Stepwise mutation of a minibinder against a Planctomycetaceae STAS domain

The target was a STAS domain protein from Planctomycetaceae, and the sequence used may represent one domain of a larger protein. The site was a mostly helical surface, where nonpolar side chains lay among serines, threonines and charged residues.

Target sequence: MESRFFKIAVDEDVARVDVLRDRLTEEDNIEEFGQELTSLVEKQKVTRIVLNMERVKYFTSSVIGKLIMLHRRMSRSDGQMVLANLPPEAEEILSTSQLLTYFNTSATDNGANSGVQA

Starting binder, a minibinder of 74 residues: GPSLKELFKKLRELLDKFDEDGDDDDFDDILFDAAEAVFDFLRERKFGKDKDVLKERKQDIRNFLQEAQDLFSN

Predicted complex (target, then binder):
């Protein structure tokens, strides 16, 4: 499934979500972004979301509120949201504010296939 | 007033408490506002550099955290 914001692949109860925008800056777009993520939890009954932000270069602070909301909603459902490939500046800001460890995160963008050997 | 490090620690403590105890929509909004204000402050400090804006953002953080603390106390 694909929308203006996401390409979504659901396998069992796991949603792999690729954010398609390179900027999330407009309030109406951010509200719609949040509503689409909430819909995955409520309508598709997923328990794990992997949100891949590798294409996202910039987002405003309103996105942080939506990510906290979804993190808490997943936790209340005994699920988990994983933030993958956060933009480097956002990752630094979240680290400095002690919010990075509040979220579940995965390795930053480093070429997902080429370095993975024992 | 409290240092930035103390404000960040307070925000994280309140988020952790809410994950344990809370299920109040009003509290969610206040915590979202606090986290957004922290994010805006740090972005302004790194990129914008307007001292009056920084002062306002820091005050916003204090105010939102105080409101959130008051809700947890009752």
């Amino acid at each position: 499934m694909e929308s203006r914001f996401f390409k979504i692949a659901v396998d069992e109860d796991v949603a792999r979500v690729d954010v398609l925008r390179d900027r999330l800056t407009e309030e109406d777009n951010i509200e719609e972004f949040g509503q689409e993520l909430t819909s995955l939890v409520e309508k598709q009954k997923v328990t794990r979301i992997v949100l891949n932000m590798e294409r996202v270069k910039y987002f405003t602070s309103s996105v942080i509120g939506k990510l906290i909301m979804l993190h808490r909603r997943m936790s209340r459902s005994d699920g988990q949201m994983v933030l993958a490939n956060l933009p480097p500046e956002a990752e630094e800001i979240l680290s400095t504010s002690q919010l990075l460890t509040y979220f579940n995160t995965s390795a930053t963008d480093n070429g997902a296939n080429s370095g993975v050997q024992a | 007033g409290p240092s930035l490090k103390e404000l960040f620690k307070k925000l994280r403590e309140l988020l952790d408490k809410f994950d344990e105890d809370g299920d109040d929509d009003d509290f969610d909004d206040i915590l979202f506002d606090a986290a957004e204000a922290v994010f805006d402050f740090l972005r302004e400090r790194k990129f914008g550099k307007d001292k009056d804006v920084l002062k306002e953002r820091k005050q916003d953080i204090r105010n939102f955290l105080q409101e959130a603390q008051d809700l947890f106390s009752n």

All structures and outcomes here came from structure prediction rather than measurement, and real binding may differ. The binder's first two helices and the loop between them faced the target. Each step mutated the best design so far, called the parent, and was compared with it. Mutated positions always belong to the binder.

Step 1 combined Leu15 to Ile, Phe39 to Ile and Glu56 to Arg, and gave a predicted loss. In the second helix, Phe39 had lain against the target's Phe59, Ser61, Ile64, Ala90, Ile93 and Leu94, whereas isoleucine reached only Ser61, Ile64 and Ile93. Ile15, in the first helix, still met the target's Ile68 and Tyr102, and position 56, in the third, made no lasting contact. An underfilled hydrophobic pocket was a plausible cause, although the mutations were not separated.

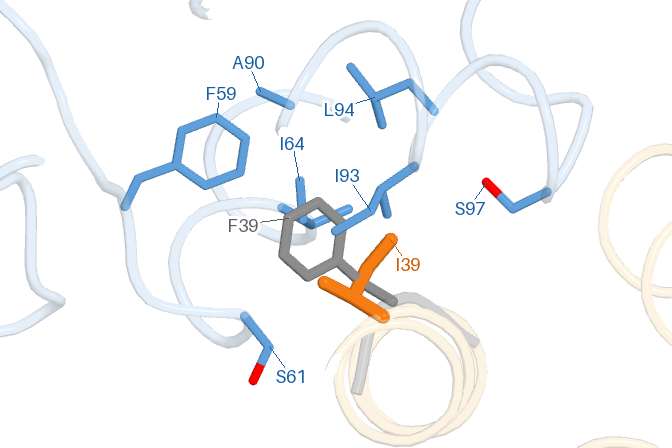
Phe39 to Ile near target Phe59, Ile64, Ile93 and Leu94, with the old side chain gray, the new one orange and target residues blue. Here and below, any dashes link polar atoms that lie close in one sampled model; the text goes by what most predictions agree on, which may be fewer bonds.

In step 2, Phe8 to Leu, Phe39 to Leu and Arg45 to Met made the modelled interaction weaker. Like isoleucine, Leu39 fell short of the target's Phe59, Ala90 and Leu94, suggesting that greasiness could not replace the reach of a ring. In the first helix, position 8 traded the target's Thr96 and Ser97 for Gln98, while Met45 gave up a faint contact with Thr96. The binder's Asp19 also lost its bonds to target Arg72 and Tyr102.

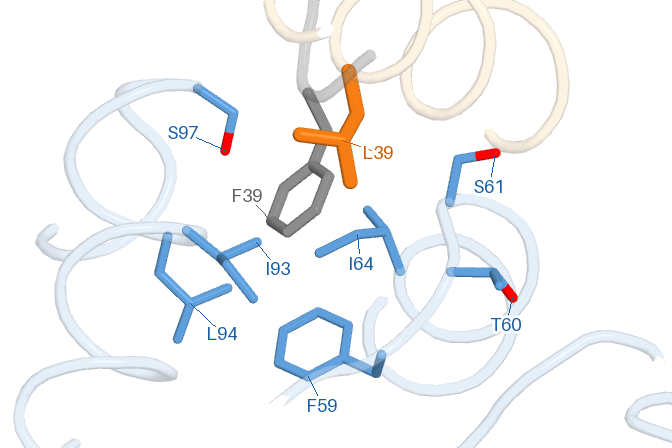
Phe39 to Leu beside target Phe59, Ile64, Ile93 and Leu94.

Step 3, Asp40 to Tyr, produced a large predicted loss. Asp40, in the second helix, had formed a hydrogen bond with the target's Ser61, and the variant could not be placed reliably on the target. A short carboxylate is a good partner for a serine hydroxyl, so the missing bond, the bulk of tyrosine or both may have been responsible.

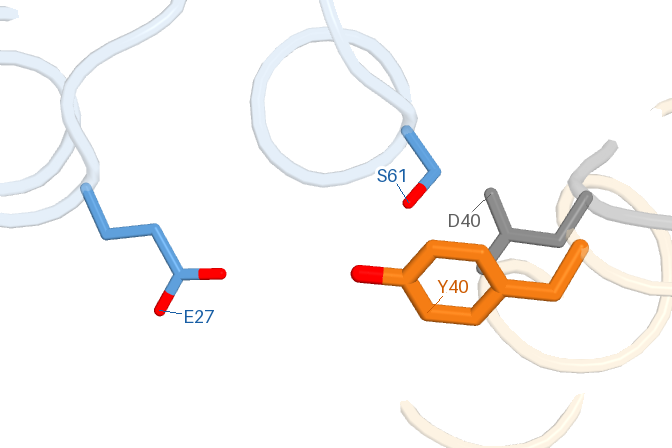
Asp40 to Tyr with target Glu27 and Ser61.

With Leu11 to Asn, Leu15 to Ile and Phe39 to Val in step 4, the modelled interaction became much weaker. Leu11, in the first helix, had rested on the target's Leu99, which the polar asparagine only grazed. Val39 missed the target's Phe59, Ala90 and Leu94, while Ile15 kept the same partners as leucine. Thinning two hydrophobic contacts at once could account for the size of the loss.

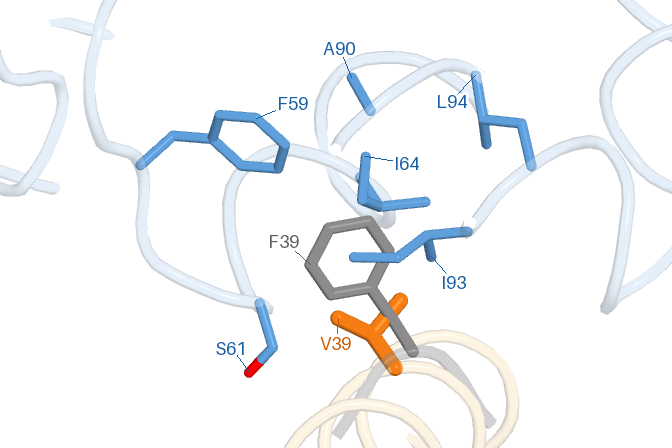
Phe39 to Val among target Phe59, Ile64, Ala90, Ile93 and Leu94.

Step 5 changed Arg43 to Phe, at a large predicted loss. From the second helix, the arginine had lain along the target's Tyr58 and hydrogen bonded to both that residue and the backbone of Phe59. Phenylalanine touched Tyr58 and Ile93 but could form neither bond, and the binder's Phe39 lost contact with target Ala90 and Leu94. This loop of the target appeared to need a hydrogen bond donor as well as a surface to rest against.

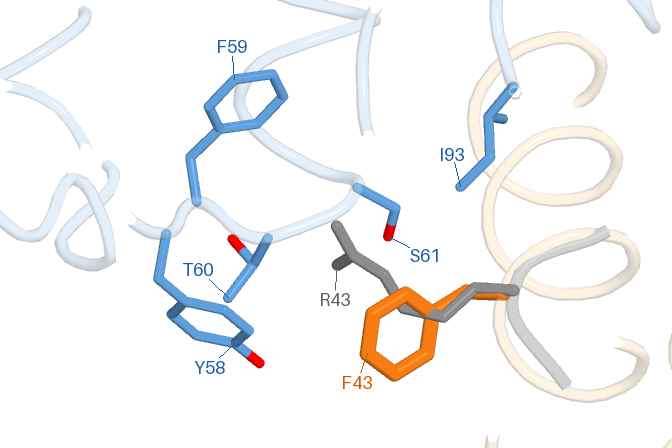
Arg43 to Phe next to target Tyr58, Phe59 and Ile93.

Leu11 to Phe, Arg12 to Lys and Leu42 to Arg, made together in step 6, weakened the modelled interaction. Phe11 stayed on the target's Leu99. In the first helix, Lys12 lacked the arginine's hydrogen bonds to target Thr101 and the Gln98 backbone. In the second, Arg42 bonded to the backbone of target Thr96 but abandoned Ile93, a natural partner for leucine. The binder's Phe8 also left target Thr96 and Ser97, so no single cause could be assigned.

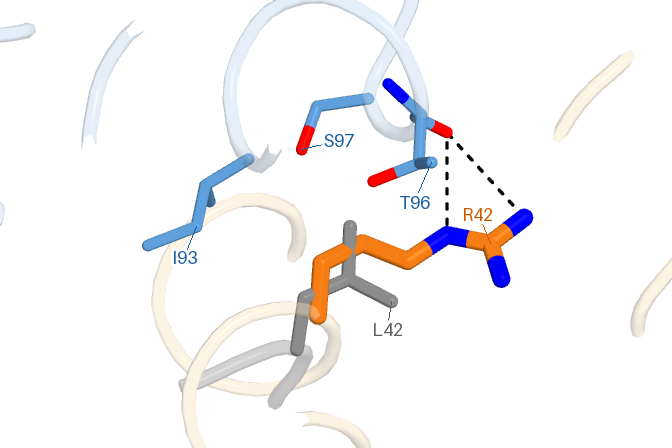
Leu42 to Arg beside target Ile93, Thr96 and Ser97.

Step 7 introduced Phe32 to Leu, Ala35 to Pro and Arg43 to Lys, and the predicted loss was large. No dependable binding arrangement emerged. Phe32 had covered the target's Gly65, Ile68 and Met69, and Ala35 had sat just within reach of Ile64, Ile68 and Leu99. Proline may have distorted the middle of the second helix, and lysine may have been unable to reproduce the paired hydrogen bonds of Arg43.

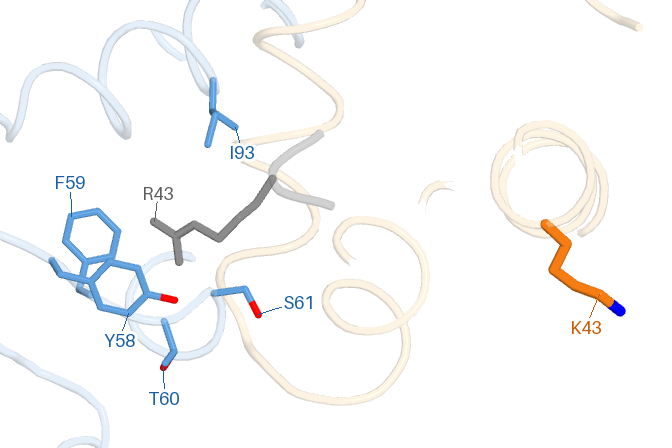
Arg43 to Lys, with the variant laid onto the parent's pose, near target Tyr58 and Phe59.

Step 8 brought together Asp23 to Gln, Phe47 to Ala and Leu71 to Val, for a predicted gain. In the loop, Asp23 had only brushed the target's Arg76, whereas Gln23 made backbone hydrogen bonds with Arg72 and Arg76. Ala47 gave up the contact between phenylalanine and the target's Glu89, a poor chemical match, and position 71 remained out of contact in the third helix. A better seated loop was one possible explanation, but no mutation could be credited individually. All three were carried forward in the new parent.

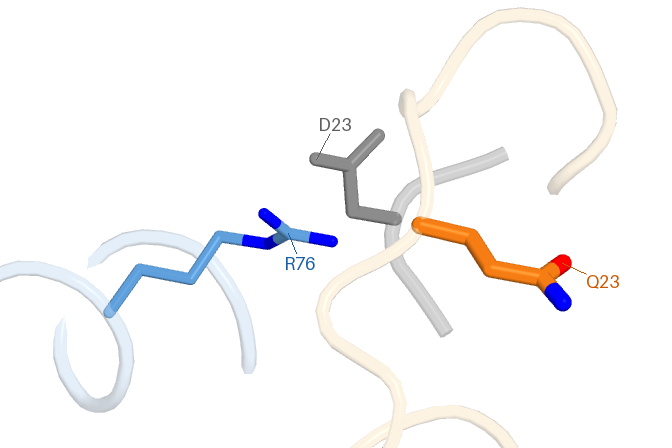
Asp23 to Gln near target Arg76.

Phe32 to Asp, in step 9, left the modelled interaction essentially unchanged, and the parent was kept. Aspartate retained contact with the target's Gly65 but not with Ile68 or Met69. Since a short, charged side chain could stand in for it, the ring apparently contributed little overall despite its nonpolar neighbours.

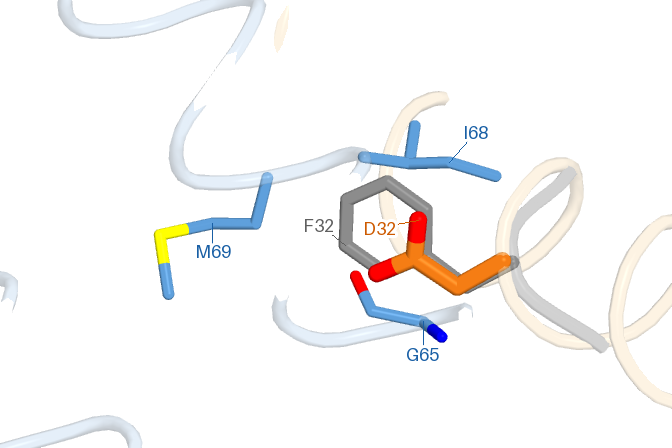
Phe32 to Asp opposite target Gly65, Ile68 and Met69.

In step 10, Asp25 to Trp, Phe39 to Arg and Arg43 to Glu left the modelled interaction far weaker. The binder's position on the target became uncertain. Asp25, in the loop, had been only marginally in touch with target Arg76, so the other mutations were likelier causes. Arg39 brought a charge to the position serving the hydrophobic pocket. Glu43 removed the hydrogen bond donors and put an acid where the parent's arginine formed a salt bridge with target Glu89.

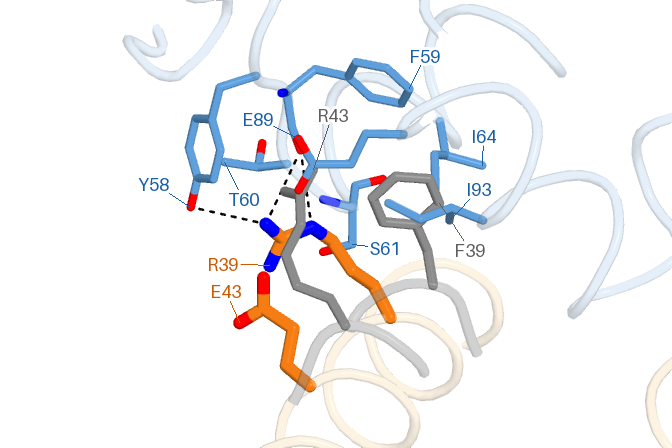
Phe39 to Arg and Arg43 to Glu with target Tyr58, Phe59, Ile64, Glu89 and Ile93.

A large predicted loss followed Phe8 to Ile, Arg12 to Glu and Leu42 to Arg in step 11. The complex could not be modelled with confidence. Between them, the original residues had covered the target's Ile93, Thr96, Ser97, Gln98, Thr101 and Tyr102, so the whole stretch was disturbed at once. Leu42 to Arg had also been present in step 6, hinting that a long, charged side chain was ill suited there, though it was never tested alone.

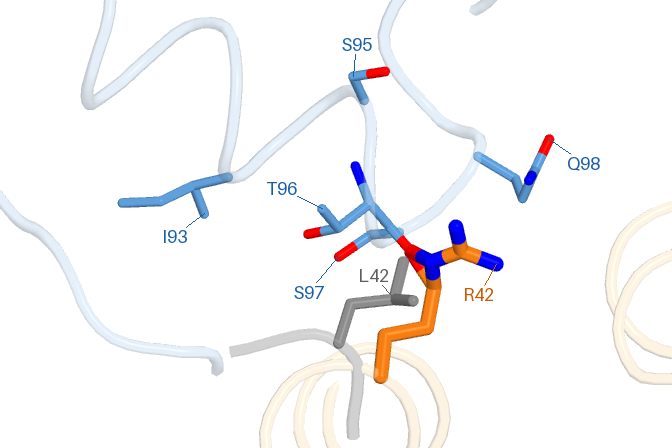
Leu42 to Arg among target Ile93, Thr96, Ser97 and Gln98.

Step 12, Val38 to Leu, resulted in a predicted loss. Val38, in the second helix, had just skimmed the target's Ser97, and leucine made no lasting contact. Farther away, the binder's Phe18, Asp19 and Gln23 each lost a polar bond to target Arg72. The larger side chain may have altered how the binder's helices fitted together and so shifted the loop.

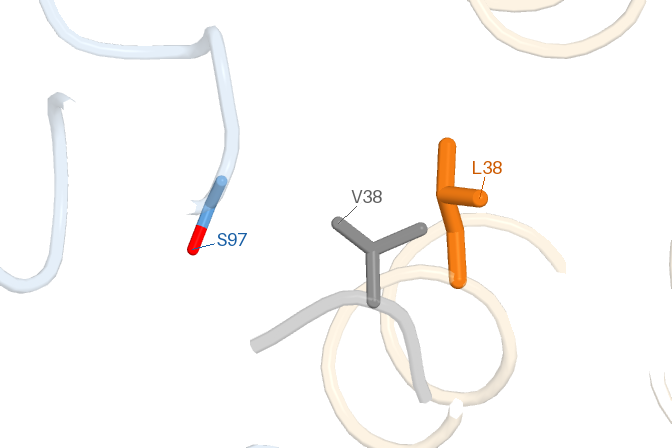
Val38 to Leu near target Ser97.

Step 13 changed Phe32 to Pro, with no appreciable predicted gain or loss, and the parent stood. Proline touched the target's Gly65 and Met69 but not Ile68. Its position early in the second helix, where proline tends to be less disruptive, may explain why it was tolerated.

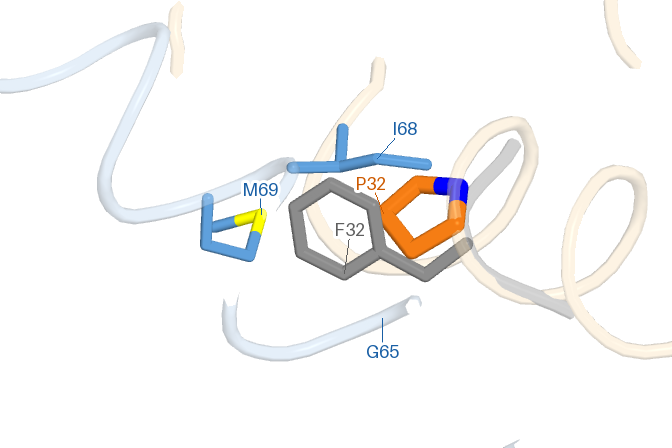
Phe32 to Pro facing target Gly65, Ile68 and Met69.

The modelled interaction grew weaker with Ala35 to Leu in step 14. Leucine made fuller contact with the target's Ile64 than alanine had. However, the binder's Leu11 came away from target Leu99, and Gln23 lost its bonds with target Arg72 and Arg76. The extra bulk probably acted as a wedge where the two proteins already lay close.

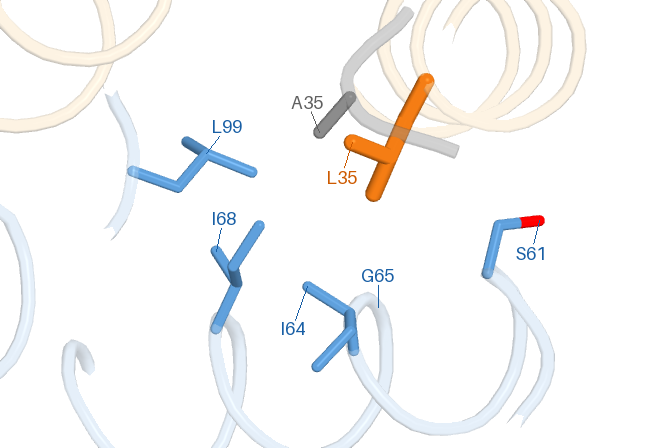
Ala35 to Leu among target Ile64, Gly65, Ile68 and Leu99.

Step 15, Phe32 to Ala, made the modelled interaction stronger. Alanine reached the target's Gly65, Ile68 and Met69, just as the ring had. The binder's Leu15 and Lys17 gained backbone hydrogen bonds with target Arg72, and Phe18 met Ser75, while Phe18 lost its own bond to Arg72 and Asp19 its bonds to Arg72 and Tyr102. A methyl group may have let the helices settle closely while preserving the nonpolar contact with Ile68 that aspartate and proline both lacked. This variant became the parent.

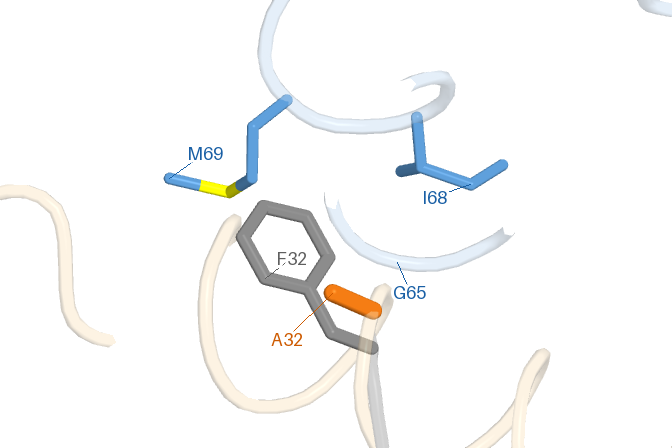
Phe32 to Ala against target Gly65, Ile68 and Met69.

Phe8 to Tyr in step 16 made little difference to the modelled interaction and was not adopted. Tyrosine lay on the target's Thr96 and Ser97 as phenylalanine had, and its hydroxyl found no hydrogen bond partner on the target. Either ring seemed adequate for this patch.

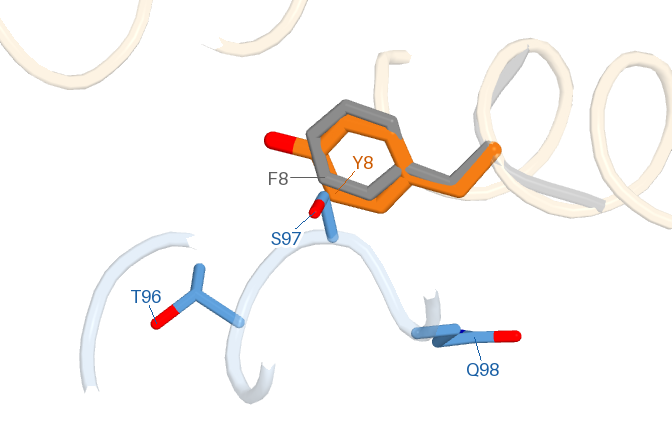
Phe8 to Tyr beside target Thr96, Ser97 and Gln98.

In step 17, Arg12 to Leu left the modelled interaction about as strong as before, and arginine was retained. The hydrogen bonds to the target's Gln98 backbone and Thr101 disappeared, along with the Tyr102 contact, and leucine rested on Gln98 and Leu99 instead. Nonpolar contact may have made up for the polar bonds, which suggested that their loss alone did not explain steps 6 and 11.

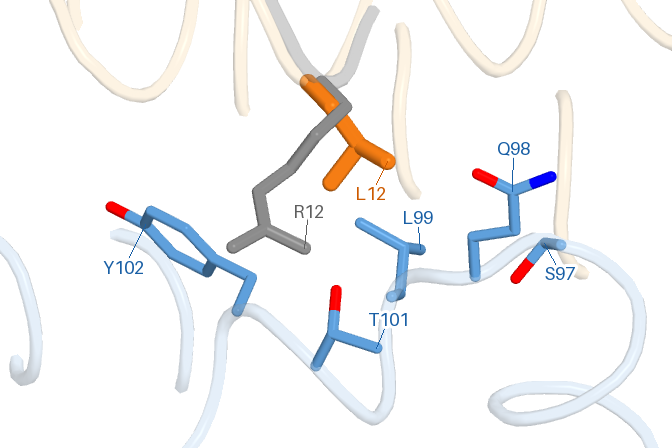
Arg12 to Leu near target Gln98, Leu99, Thr101 and Tyr102.

The best design overall was that of step 15, carrying Asp23 to Gln, Phe32 to Ala, Phe47 to Ala and Leu71 to Val. It showed a predicted gain over the starting binder, and its interface was modelled with confidence.

Final binder sequence: GPSLKELFKKLRELLDKFDEDGQDDDFDDILADAAEAVFDFLRERKAGKDKDVLKERKQDIRNFLQEAQDVFSN

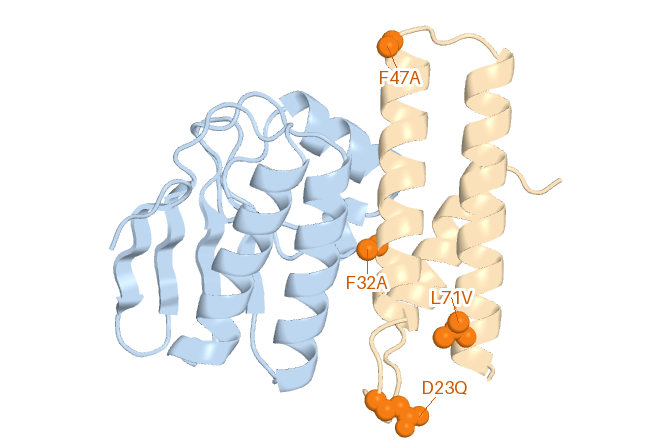
The whole final complex, with the target pale blue, the binder pale orange and side chains differing from the start as orange spheres.

The predictions favored an interface carried by the binder's second helix. The clearest preferences were for Arg43, bonding to the target's Tyr58, Phe59 backbone and Glu89, and for Asp40, bonding to target Ser61. They also favored an aromatic ring at position 39 to fill the pocket around target Phe59, Ile64, Ala90, Ile93 and Leu94, and leucine at 42 against Ile93, although neither position was mutated alone. Opposite the target's Gly65 and Ile68, alanine was preferred at binder positions 32 and 35. The first helix added leucines at 11 and 15 against target Leu99, Ile68 and Tyr102, and accepted either tested ring at 8 and arginine or leucine at 12, while the loop and Asp28 engaged target Arg72. The changes to avoid, by these predictions, were added bulk at 35, 38 or 40, replacement of Arg43 and, less certainly, smaller side chains at 39 or charged ones at 39 and 42.